Designing a minibinder for Tail tubular protein A

The target is Tail tubular protein A: MARTIGLSSELEVVNSVLSVTGDAPVQSLDDTYQPVYIIRDMINTESRRLQTEGFWFNTERGVELTTNQVTGTINVPFNILKFEPSDTRYVLRGSEVYDKVERTNLITGPITADLYLMMTFEQLPQSAREYLRTLCRIRYNNEYFGEQSIKGDLQADFQRAKTELDKEHIDNEKINIFEAQAVRNVAFKNRRG

The starting binder has 63 residues: SIDDLSFHEAMELFTEEYDELLDKKDYEKAKELVRQARDYAKRQGFNDSERFDAILEKLDEKS

A model of the two together, with the target as the first chain:
């Protein structure tokens, strides 16, 4: 085995962002050191924004949600970011599905939905971790250091990370060709990608 | 233990236990569980306190 291909730890990402200002790396995430707190909060904020877009690693499609027989209600997972039911009459109210047509949370069910779920940093694929690392280096420089001479390099790194994430998403989200009638009926509008 | 689970696994377990507590109409334990899930999620970087607090408010009406 020539090398180990691993995942960047959150500590490695925090230290990579810290390095923008020339600060020494930290030894743990439990550090009450203010830059570590800021960077972790920034990573969490950008991770939530990223995952709300929906990627292969955090979406569950066509999930059947069943009714609790005692309450008559349908609950969604606590870590939900976005709820896309197959029937648009349904919306979320807190943890419960609500029927806008019948104006009730009492749902005979089951219902089908796509769920967008929050994953923590340790559950993210490397391409998503690289996206967050490079984005947060840009943000940290802009908000706390202001160094103009490195902005071009930071932006170039981010664009590469974003391109790689988007490519991996497309590769993982490949659809069954004979179920994809739109692909057959279009002159392959994007034959390069 | 919850500390041995990934975040996703832990949140699934919280969700399943919540549904079971509702099935038993044990709203006091359900509120305790929702607080635990909220606090756990916040420590893990998933701060959705507004939605969890709305769930707690609804459970208070039932208890």
């Amino acid at each position: 085995m020539a090398r180990t291909i691993g995942l960047s730890s959150e500590l490695e990402v925090v230290n990579s962002v810290l390095s923008v200002t020339g600060d020494a790396p930290v030894q743990s995430l439990d550090d009450t050191y203010q830059p570590v707190y800021i960077i972790r909060d920034m990573i969490n904020t950008e991770s939530r924004r990223l995952q709300t877009e929906g990627f292969w690693f955090n979406t569950e499609r066509g999930v059947e949600l069943t009714t609790n027989q005692v309450t008559g209600t349908i609950n969604v997972p606590f870590n939900i970011l976005k709820f896309e039911p197959s029937d648009t009459r349904y919306v979320l109210r807190g943890s419960e599905v609500y029927d806008k047509v019948e104006r009730t949370n009492l749902i005979t069910g089951p219902i089908t939905a796509d769920l967008y779920l929050m994953m923590t940093f340790e559950q993210l694929p490397q391409s998503a971790r690289e996206y967050l690392r490079t984005l947060c280096r840009i943000r940290y420089n802009n908000e706390y250091f202001g160094e103009q001479s490195i902005k071009g390099d930071l932006q170039a790194d981010f664009q590469r990370a974003k391109t790689e994430l988007d490519k991996e998403h497309i590769d993982n989200e490949k659809i069954n060709i004979f179920e994809a009638q739109a692909v057959r009926n279009v002159a392959f509008k994007n034959r390069r990608g | 233990s919850i500390d041995d689970l990934s975040f996703h696994e832990a949140m699934e377990l919280f969700t399943e236990e919540y549904d079971e507590l509702l099935d038993k109409k044990d709203y006091e334990k359900a509120k305790e569980l929702v607080r635990q899930a909220r606090d756990y999620a916040k420590r893990q970087g998933f701060n959705d306190s507004e939605r969890f607090d709305a769930i707690l408010e609804k459970l208070d009406e039932k208890s």

All structures and binding effects described here come from computation, and none has been measured.

What happens if the binder takes the change Lys58→Tyr? Lys58, in its third helix, lies against the target's Glu96 and forms a salt bridge with it. Predicted affinity decreases sharply, and the variant cannot be placed reliably on the target. A rigid, neutral ring is probably a poor substitute for a flexible, positive chain beside an acidic residue.

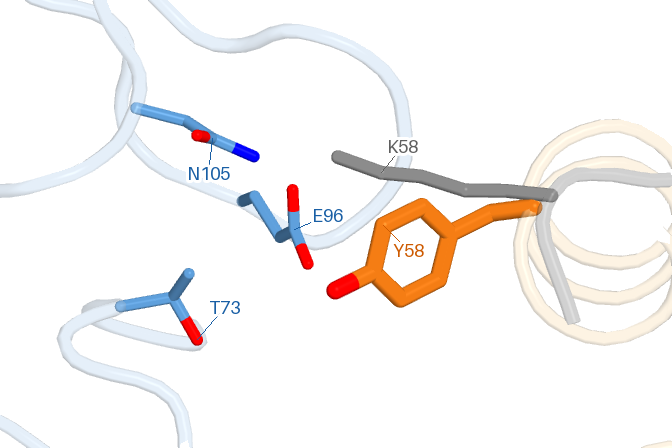
Lys58→Tyr overlaid on the earlier pose near the target's Glu96, with the old side chain gray, the new one orange and target residues blue. Each close-up shows one of several predicted models, with close polar atoms joined by dashes; the description keeps to bonds found in a majority of the models.

How about Arg51→Glu, in the same helix of the starting design? Arg51 hydrogen bonds to the backbone of the target's Phe78 and rests against its Gly94. The variant is a far poorer predicted binder, with no dependable binding position. Glutamate is shorter, oppositely charged and unable to donate a hydrogen bond, so it probably cannot do arginine's job at that backbone.

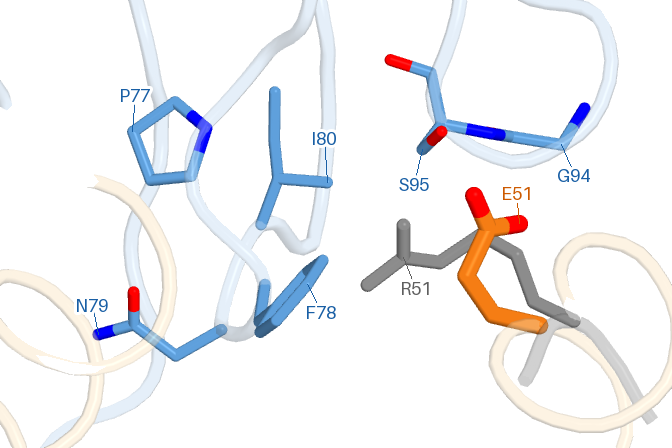
Arg51→Glu overlaid on the earlier pose, with the target's Phe78 and Gly94.

What does Tyr18→Thr + Lys58→Tyr do? Tyr18, in the binder's first helix, leans on the target's Asn75 and Phe78, while Lys58 pairs with its Glu96. Predicted affinity decreases steeply, and the complex is uncertain. Threonine would cover less surface than the ring, but Lys58→Tyr is damaging enough alone that this round cannot tell us what Tyr18 is worth.

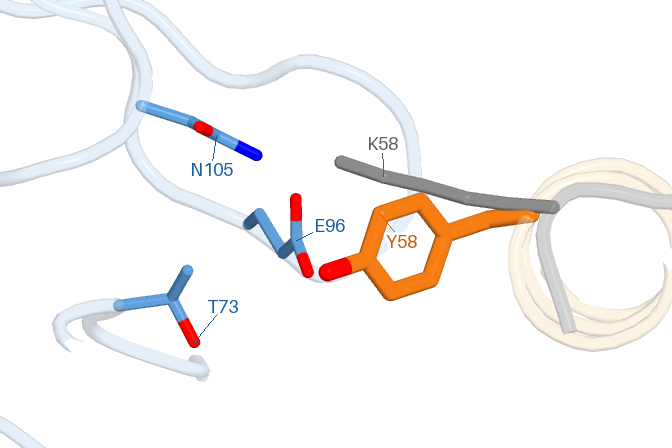
Lys58→Tyr overlaid on the earlier pose, with the target's Thr73, Glu96 and Asn105.

Does Ala54→Glu make a difference? Ala54 sits in the binder's third helix and has no consistent contact with the target. Predicted affinity increases, and this variant becomes the best design so far. The glutamate only grazes the target's Gly94. Its extra reach may help, though so faint a contact does not really explain the gain.

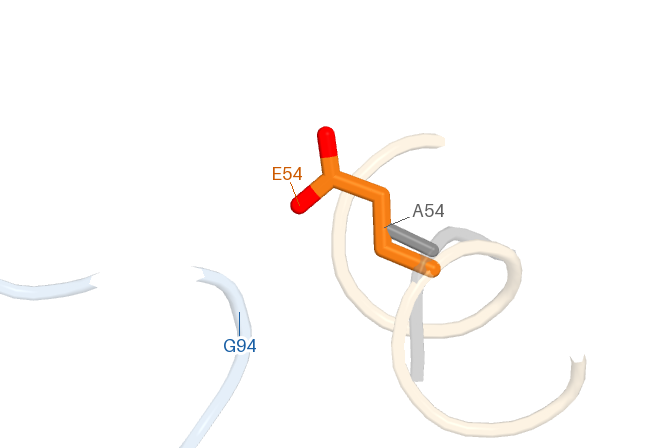
Ala54→Glu beside the target's Gly94.

With Glu54 kept, what follows from Asp19→Asn? Asp19, in the binder's first helix, hydrogen bonds to the target's Asn68 through both backbone and side chain. The result is a much poorer predicted binder whose position on the target is unresolved. Asparagine is almost the same size, so the likely cause is chemical: the charge is gone, and an oxygen that accepts hydrogen bonds is replaced by a group that donates them.

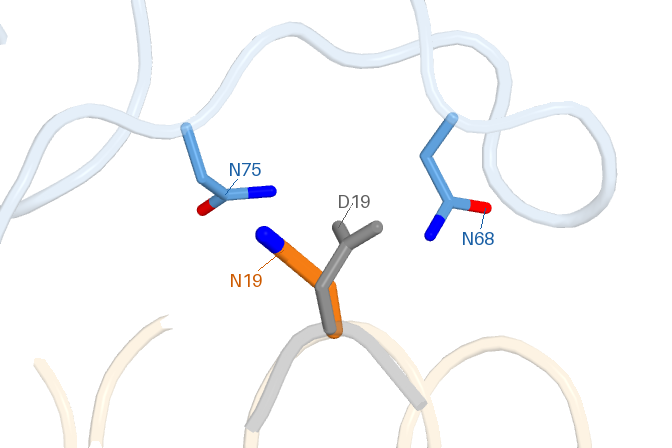
Asp19→Asn with the target's Asn68 and Asn75.

Now consider Phe52→Met. The binder's Phe52, in the third helix, sits against the target's Phe78, so what happens when one hydrophobic side chain replaces another? Predicted affinity decreases greatly, and no trustworthy arrangement of the complex emerges. Flexible methionine probably cannot reproduce the broad, flat surface that a ring offers to another ring.

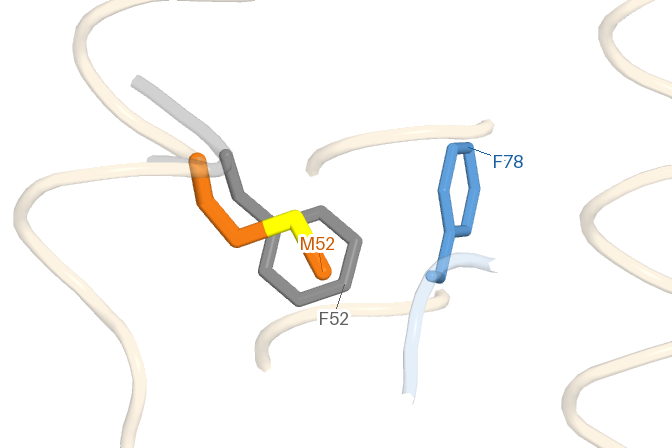
Phe52→Met beside the target's Phe78.

How does Ile55→Met fare, one turn along that helix? Ile55 touches the target's Gly94 and Ser95. Predicted affinity increases substantially, making this the best design so far, with Glu54 and Met55 both carried forward. Methionine keeps the contact with Ser95 and also reaches the target's Phe78. Its longer, unbranched chain seems to span a distance that isoleucine cannot.

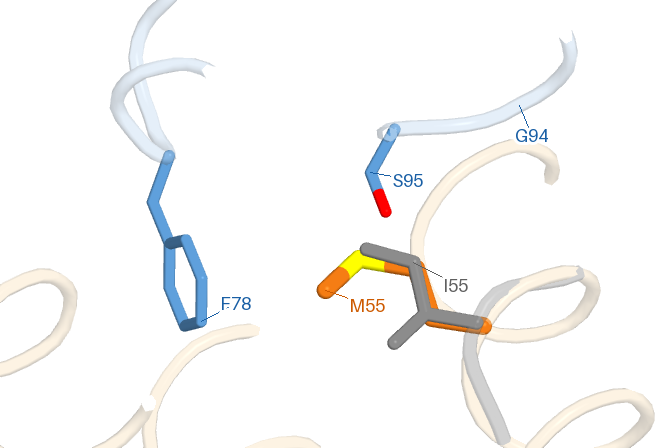
Ile55→Met with the target's Phe78, Gly94 and Ser95.

What would you expect from Lys58→Arg, given the lysine's salt bridge to the target's Glu96? Predicted affinity is essentially unchanged, and lysine stays. Arginine gives up the bridge and lies against the target's Arg93, where the added contact may offset the closeness of like charges. So the bridge itself looks dispensable here. Together with the tyrosine result, this suggests that a long, flexible, positive side chain suits the position.

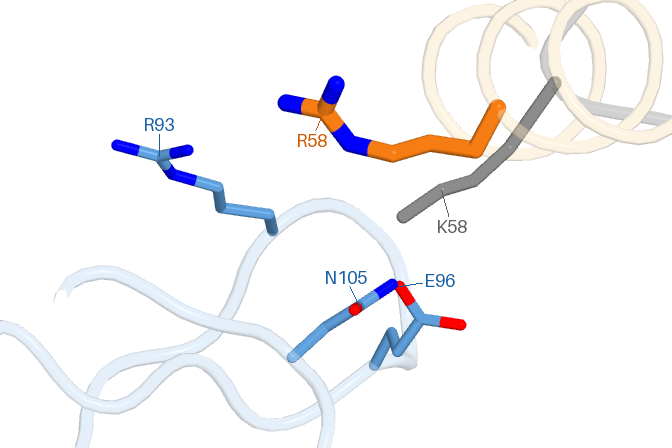
Lys58→Arg with the target's Arg93, Glu96 and Asn105.

Where does Ser6→Arg + Phe46→Tyr lead? Both are loop positions in the binder: Ser6 just brushes the target's Gln123, and Phe46 nestles among its Arg48, Asn79, Leu81 and Met118. This pair gives a far poorer predicted binder that cannot be positioned with any certainty. The added hydroxyl may fit badly beside leucine and methionine, or the bulky arginine may interfere; the round cannot separate them.

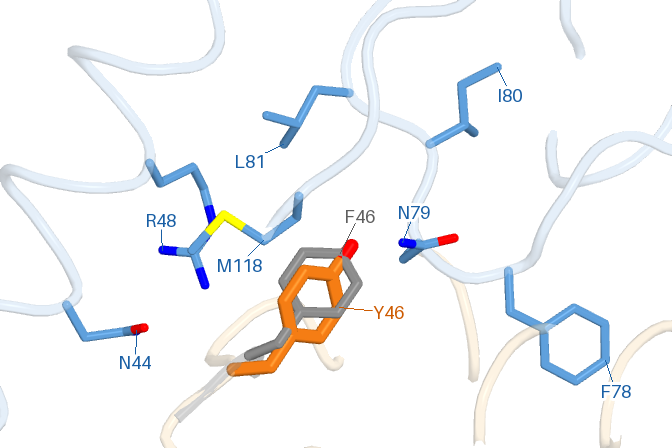
Phe46→Tyr with the target's Arg48, Asn79, Leu81 and Met118.

What about Asp19→Ser + Phe52→Tyr? The binder's Asp19 hydrogen bonds to the target's Asn68, and its Phe52 meets the target's Phe78. There is a large decrease in predicted affinity. Ser19 hardly reaches Asn68, which now bonds to the binder's Asp23, while Tyr52 stays against Phe78 and adds a hydrogen bond to its backbone. Losing Asp19 is a plausible cause, given the asparagine result, but the tyrosine may contribute too. New hydrogen bonds do not guarantee a better design.

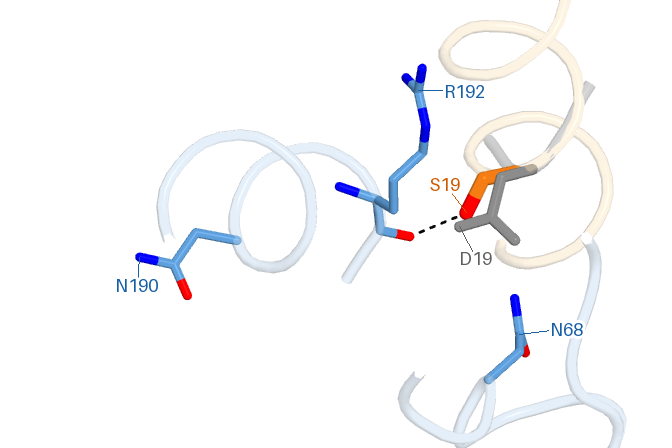
Asp19→Ser with the target's Asn68, Asn190 and Arg192.

How does the binder respond to Leu22→Tyr + Phe46→Thr? Leu22, in its first helix, skims the target's Asn68, Val70, Thr71 and Asn75, and Phe46 occupies the patch around the target's Leu81 and Met118. Predicted affinity decreases heavily, leaving the binding geometry in doubt. Threonine probably leaves much of that patch uncovered, although crowding by Tyr22 could also be responsible.

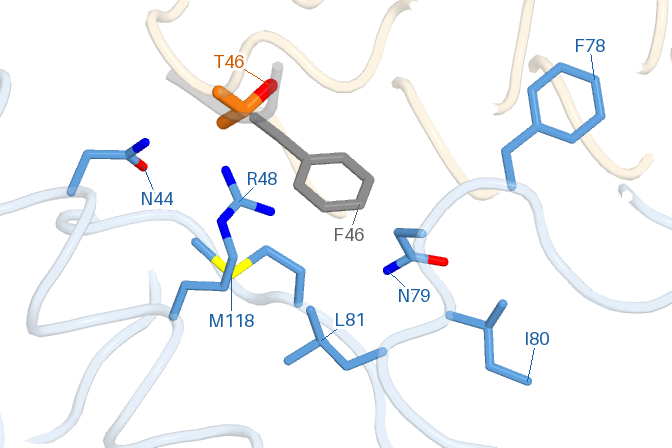
Phe46→Thr with the target's Arg48, Asn79, Leu81 and Met118.

And Asp23→Val + Ala37→Tyr? The binder's Asp23, late in the first helix, touches the target's Val70, and Ala37, in the second helix, lies against the target's Phe78. The variant is a much poorer predicted binder, and modelling does not settle on a complex. Where an alanine already reaches Phe78 there may be no room for tyrosine, but valine, which is less comfortable in helices, could share the blame.

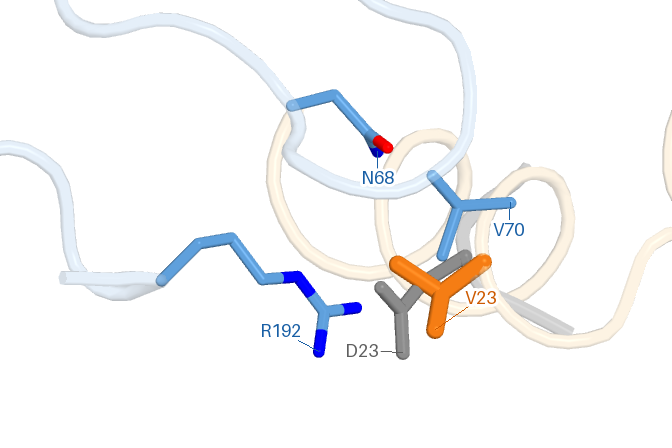
Asp23→Val overlaid on the earlier pose, with the target's Asn68, Val70 and Arg192.

What does Asp19→Asn do now that the binder carries Met55? Going in, Asp19 still hydrogen bonds to the target's Asn68. Predicted affinity again decreases sharply. This time the complex can be inspected: Asn19 makes only glancing contact with the target's Asn68 and Asn75, and the binder's Asp23 takes up a bond to Asn68. That substitute is apparently not enough, which strengthens the case for a carboxylate at position 19.

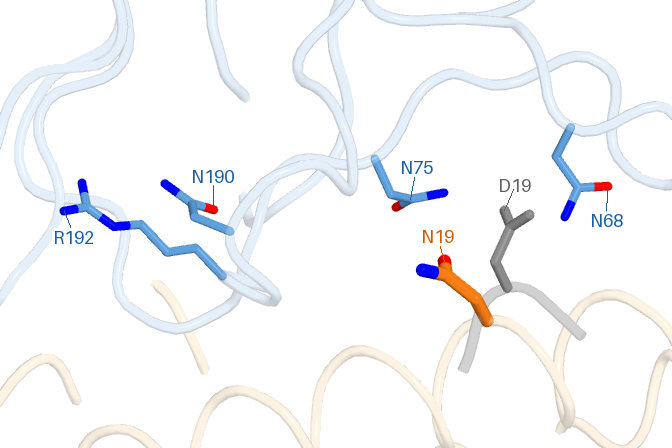
Asp19→Asn with the target's Asn68, Asn75, Asn190 and Arg192.

What comes of His8→Pro + Asp23→Ser, at opposite ends of the binder's first helix? His8 hydrogen bonds to the target's Asn79 and touches its Met119, while Asp23 touches its Val70. This is a better predicted binder, and it becomes the best design so far. Pro8 loses the hydrogen bond but lies against both Met119 and the target's Gln123. Ser23 keeps Val70 and bonds to the target's Asn68, though the binder's Lys25 leaves Val70. Proline is often well tolerated in a helix's first turn, and serine supplies a compact polar contact, but neither can be credited separately.

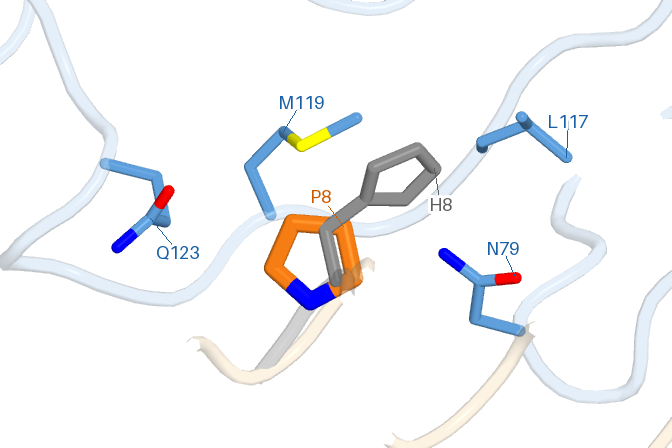
His8→Pro with the target's Asn79, Met119 and Gln123.

With both of those kept, does Asn47→Gln matter? This loop residue of the binder uses its backbone to hydrogen bond to the target's Arg48. Predicted affinity decreases by a wide margin. Gln47 makes the same bond, so the contacts do not explain the loss. Asparagine may support the loop's shape in a way the longer glutamine cannot.

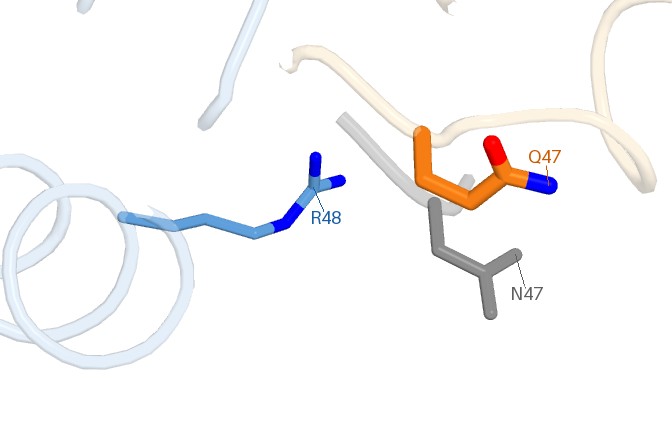
Asn47→Gln beside the target's Arg48.

What is the effect of Glu12→Trp + Phe52→Met? Glu12, in the binder's first helix, forms a salt bridge with the target's Arg191, and Phe52 rests on the target's Phe78. The pair makes a far poorer predicted binder. Trp12 loses the bridge and only brushes the target's Leu117, and Met52 scarcely meets Phe78. Elsewhere, the binder's Val34 gains contact with Phe78 as its Met11 loses it, among other shifts. Phe52→Met has already been costly alone, so the value of the salt bridge remains open.

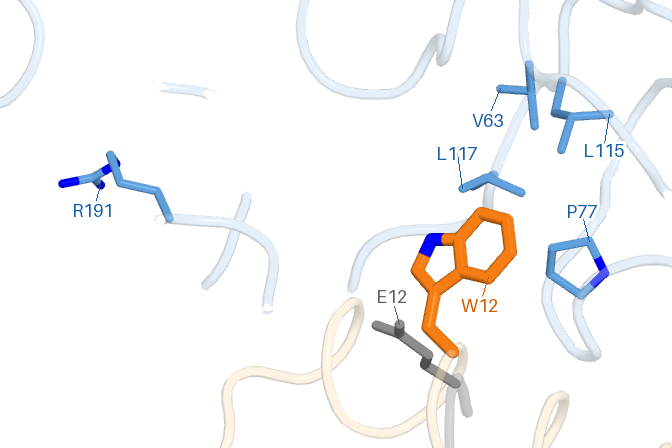
Glu12→Trp with the target's Leu117 and Arg191.

What if Met55→Ile restores the binder's original residue? Met55 currently touches the target's Phe78, Gly94 and Ser95. Predicted affinity decreases greatly. Isoleucine holds on to Gly94 and Ser95 but falls short of Phe78, and the binder's Phe46 loses the target's Arg48. A new salt bridge from the binder's Lys62 to the target's Glu96 does not compensate. The swap has now been run in both directions, and both point to reaching Phe78 as methionine's likely advantage.

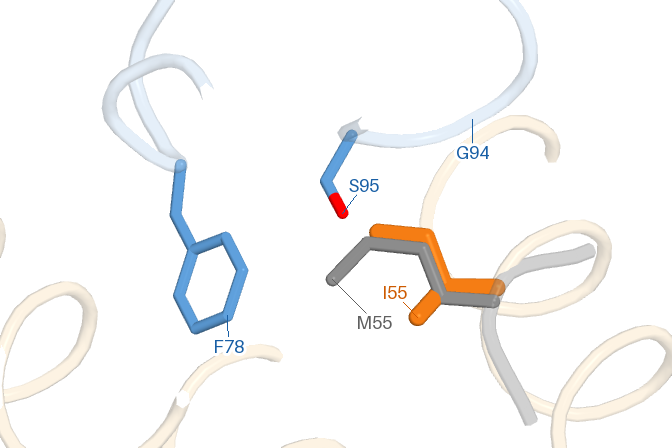
Met55→Ile with the target's Phe78, Gly94 and Ser95.

How does Phe52→Leu compare with the binder's existing ring against the target's Phe78? It yields a much poorer predicted binder. Leucine still touches Phe78, and the binder's Lys25 regains the target's Val70, but the binder's Phe46 loses the target's Arg48, Asn79 and Leu81. The ring at position 52 may therefore both meet Phe78 and help hold the nearby loop in place.

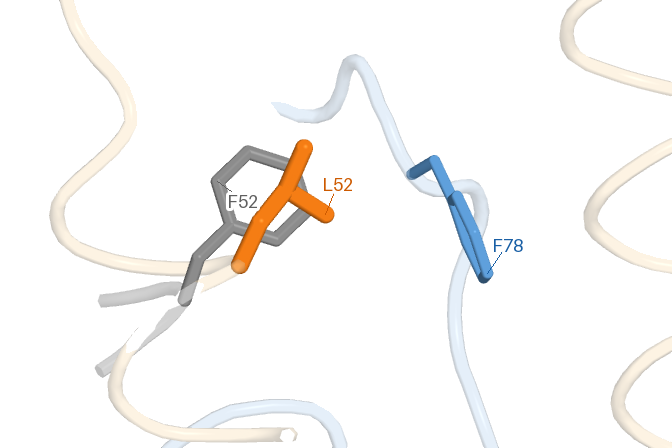
Phe52→Leu beside the target's Phe78.

The best design overall carries His8→Pro + Asp23→Ser + Ala54→Glu + Ile55→Met. It is a far better predicted binder than the starting design, and its interface is modelled with confidence.

Its sequence is: SIDDLSFPEAMELFTEEYDELLSKKDYEKAKELVRQARDYAKRQGFNDSERFDEMLEKLDEKS

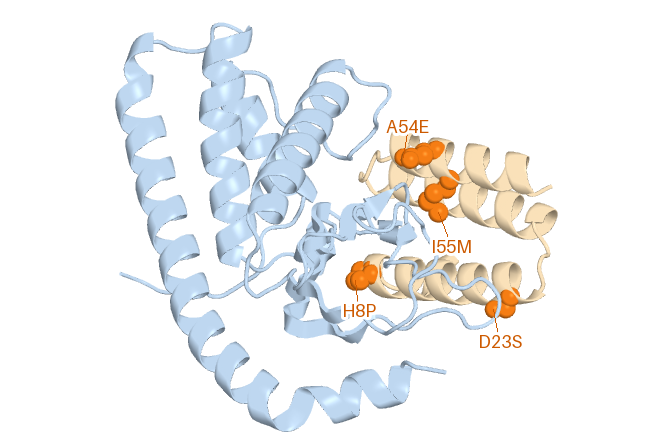
The final complex, with the target pale blue, the binder pale orange and the side chains that differ from the start as orange spheres.

So what does this target want from a binder? Above all, the predictions favor surrounding its Phe78. The binder's Met11, Phe14, Tyr18, Ala37, Phe52 and Met55 all touch that residue, while Thr15 and Arg51 hydrogen bond to its backbone. The clearest preferences are phenylalanine over methionine or leucine at 52, methionine over isoleucine at 55, and arginine over glutamate at 51. The binder's Phe7 and Phe46 cover a neighboring patch around the target's Asn79 and Met118, although neither is tested alone.

Around that center, the predictions favor aspartate at binder position 19 near the target's Asn68, asparagine in the loop at 47, and lysine or arginine at 58. They also favor glutamate at 54, which in the final model bonds to the backbone of the target's Gly94, and Pro8 and Ser23 as a pair. Salt bridges from the binder's Glu12 and Asp48 to the target's Arg191 and Arg48 are present, but their worth is not isolated.

The predictions argue against removing the ring at 52, reversing the charge at 51 or putting tyrosine at 58. Replacing Phe46 or enlarging Ala37 also looks risky, on the weaker evidence of paired changes. And they warn against assuming that a similar residue is safe, since Asp19→Asn and Asn47→Gln each bring a large decrease in predicted affinity.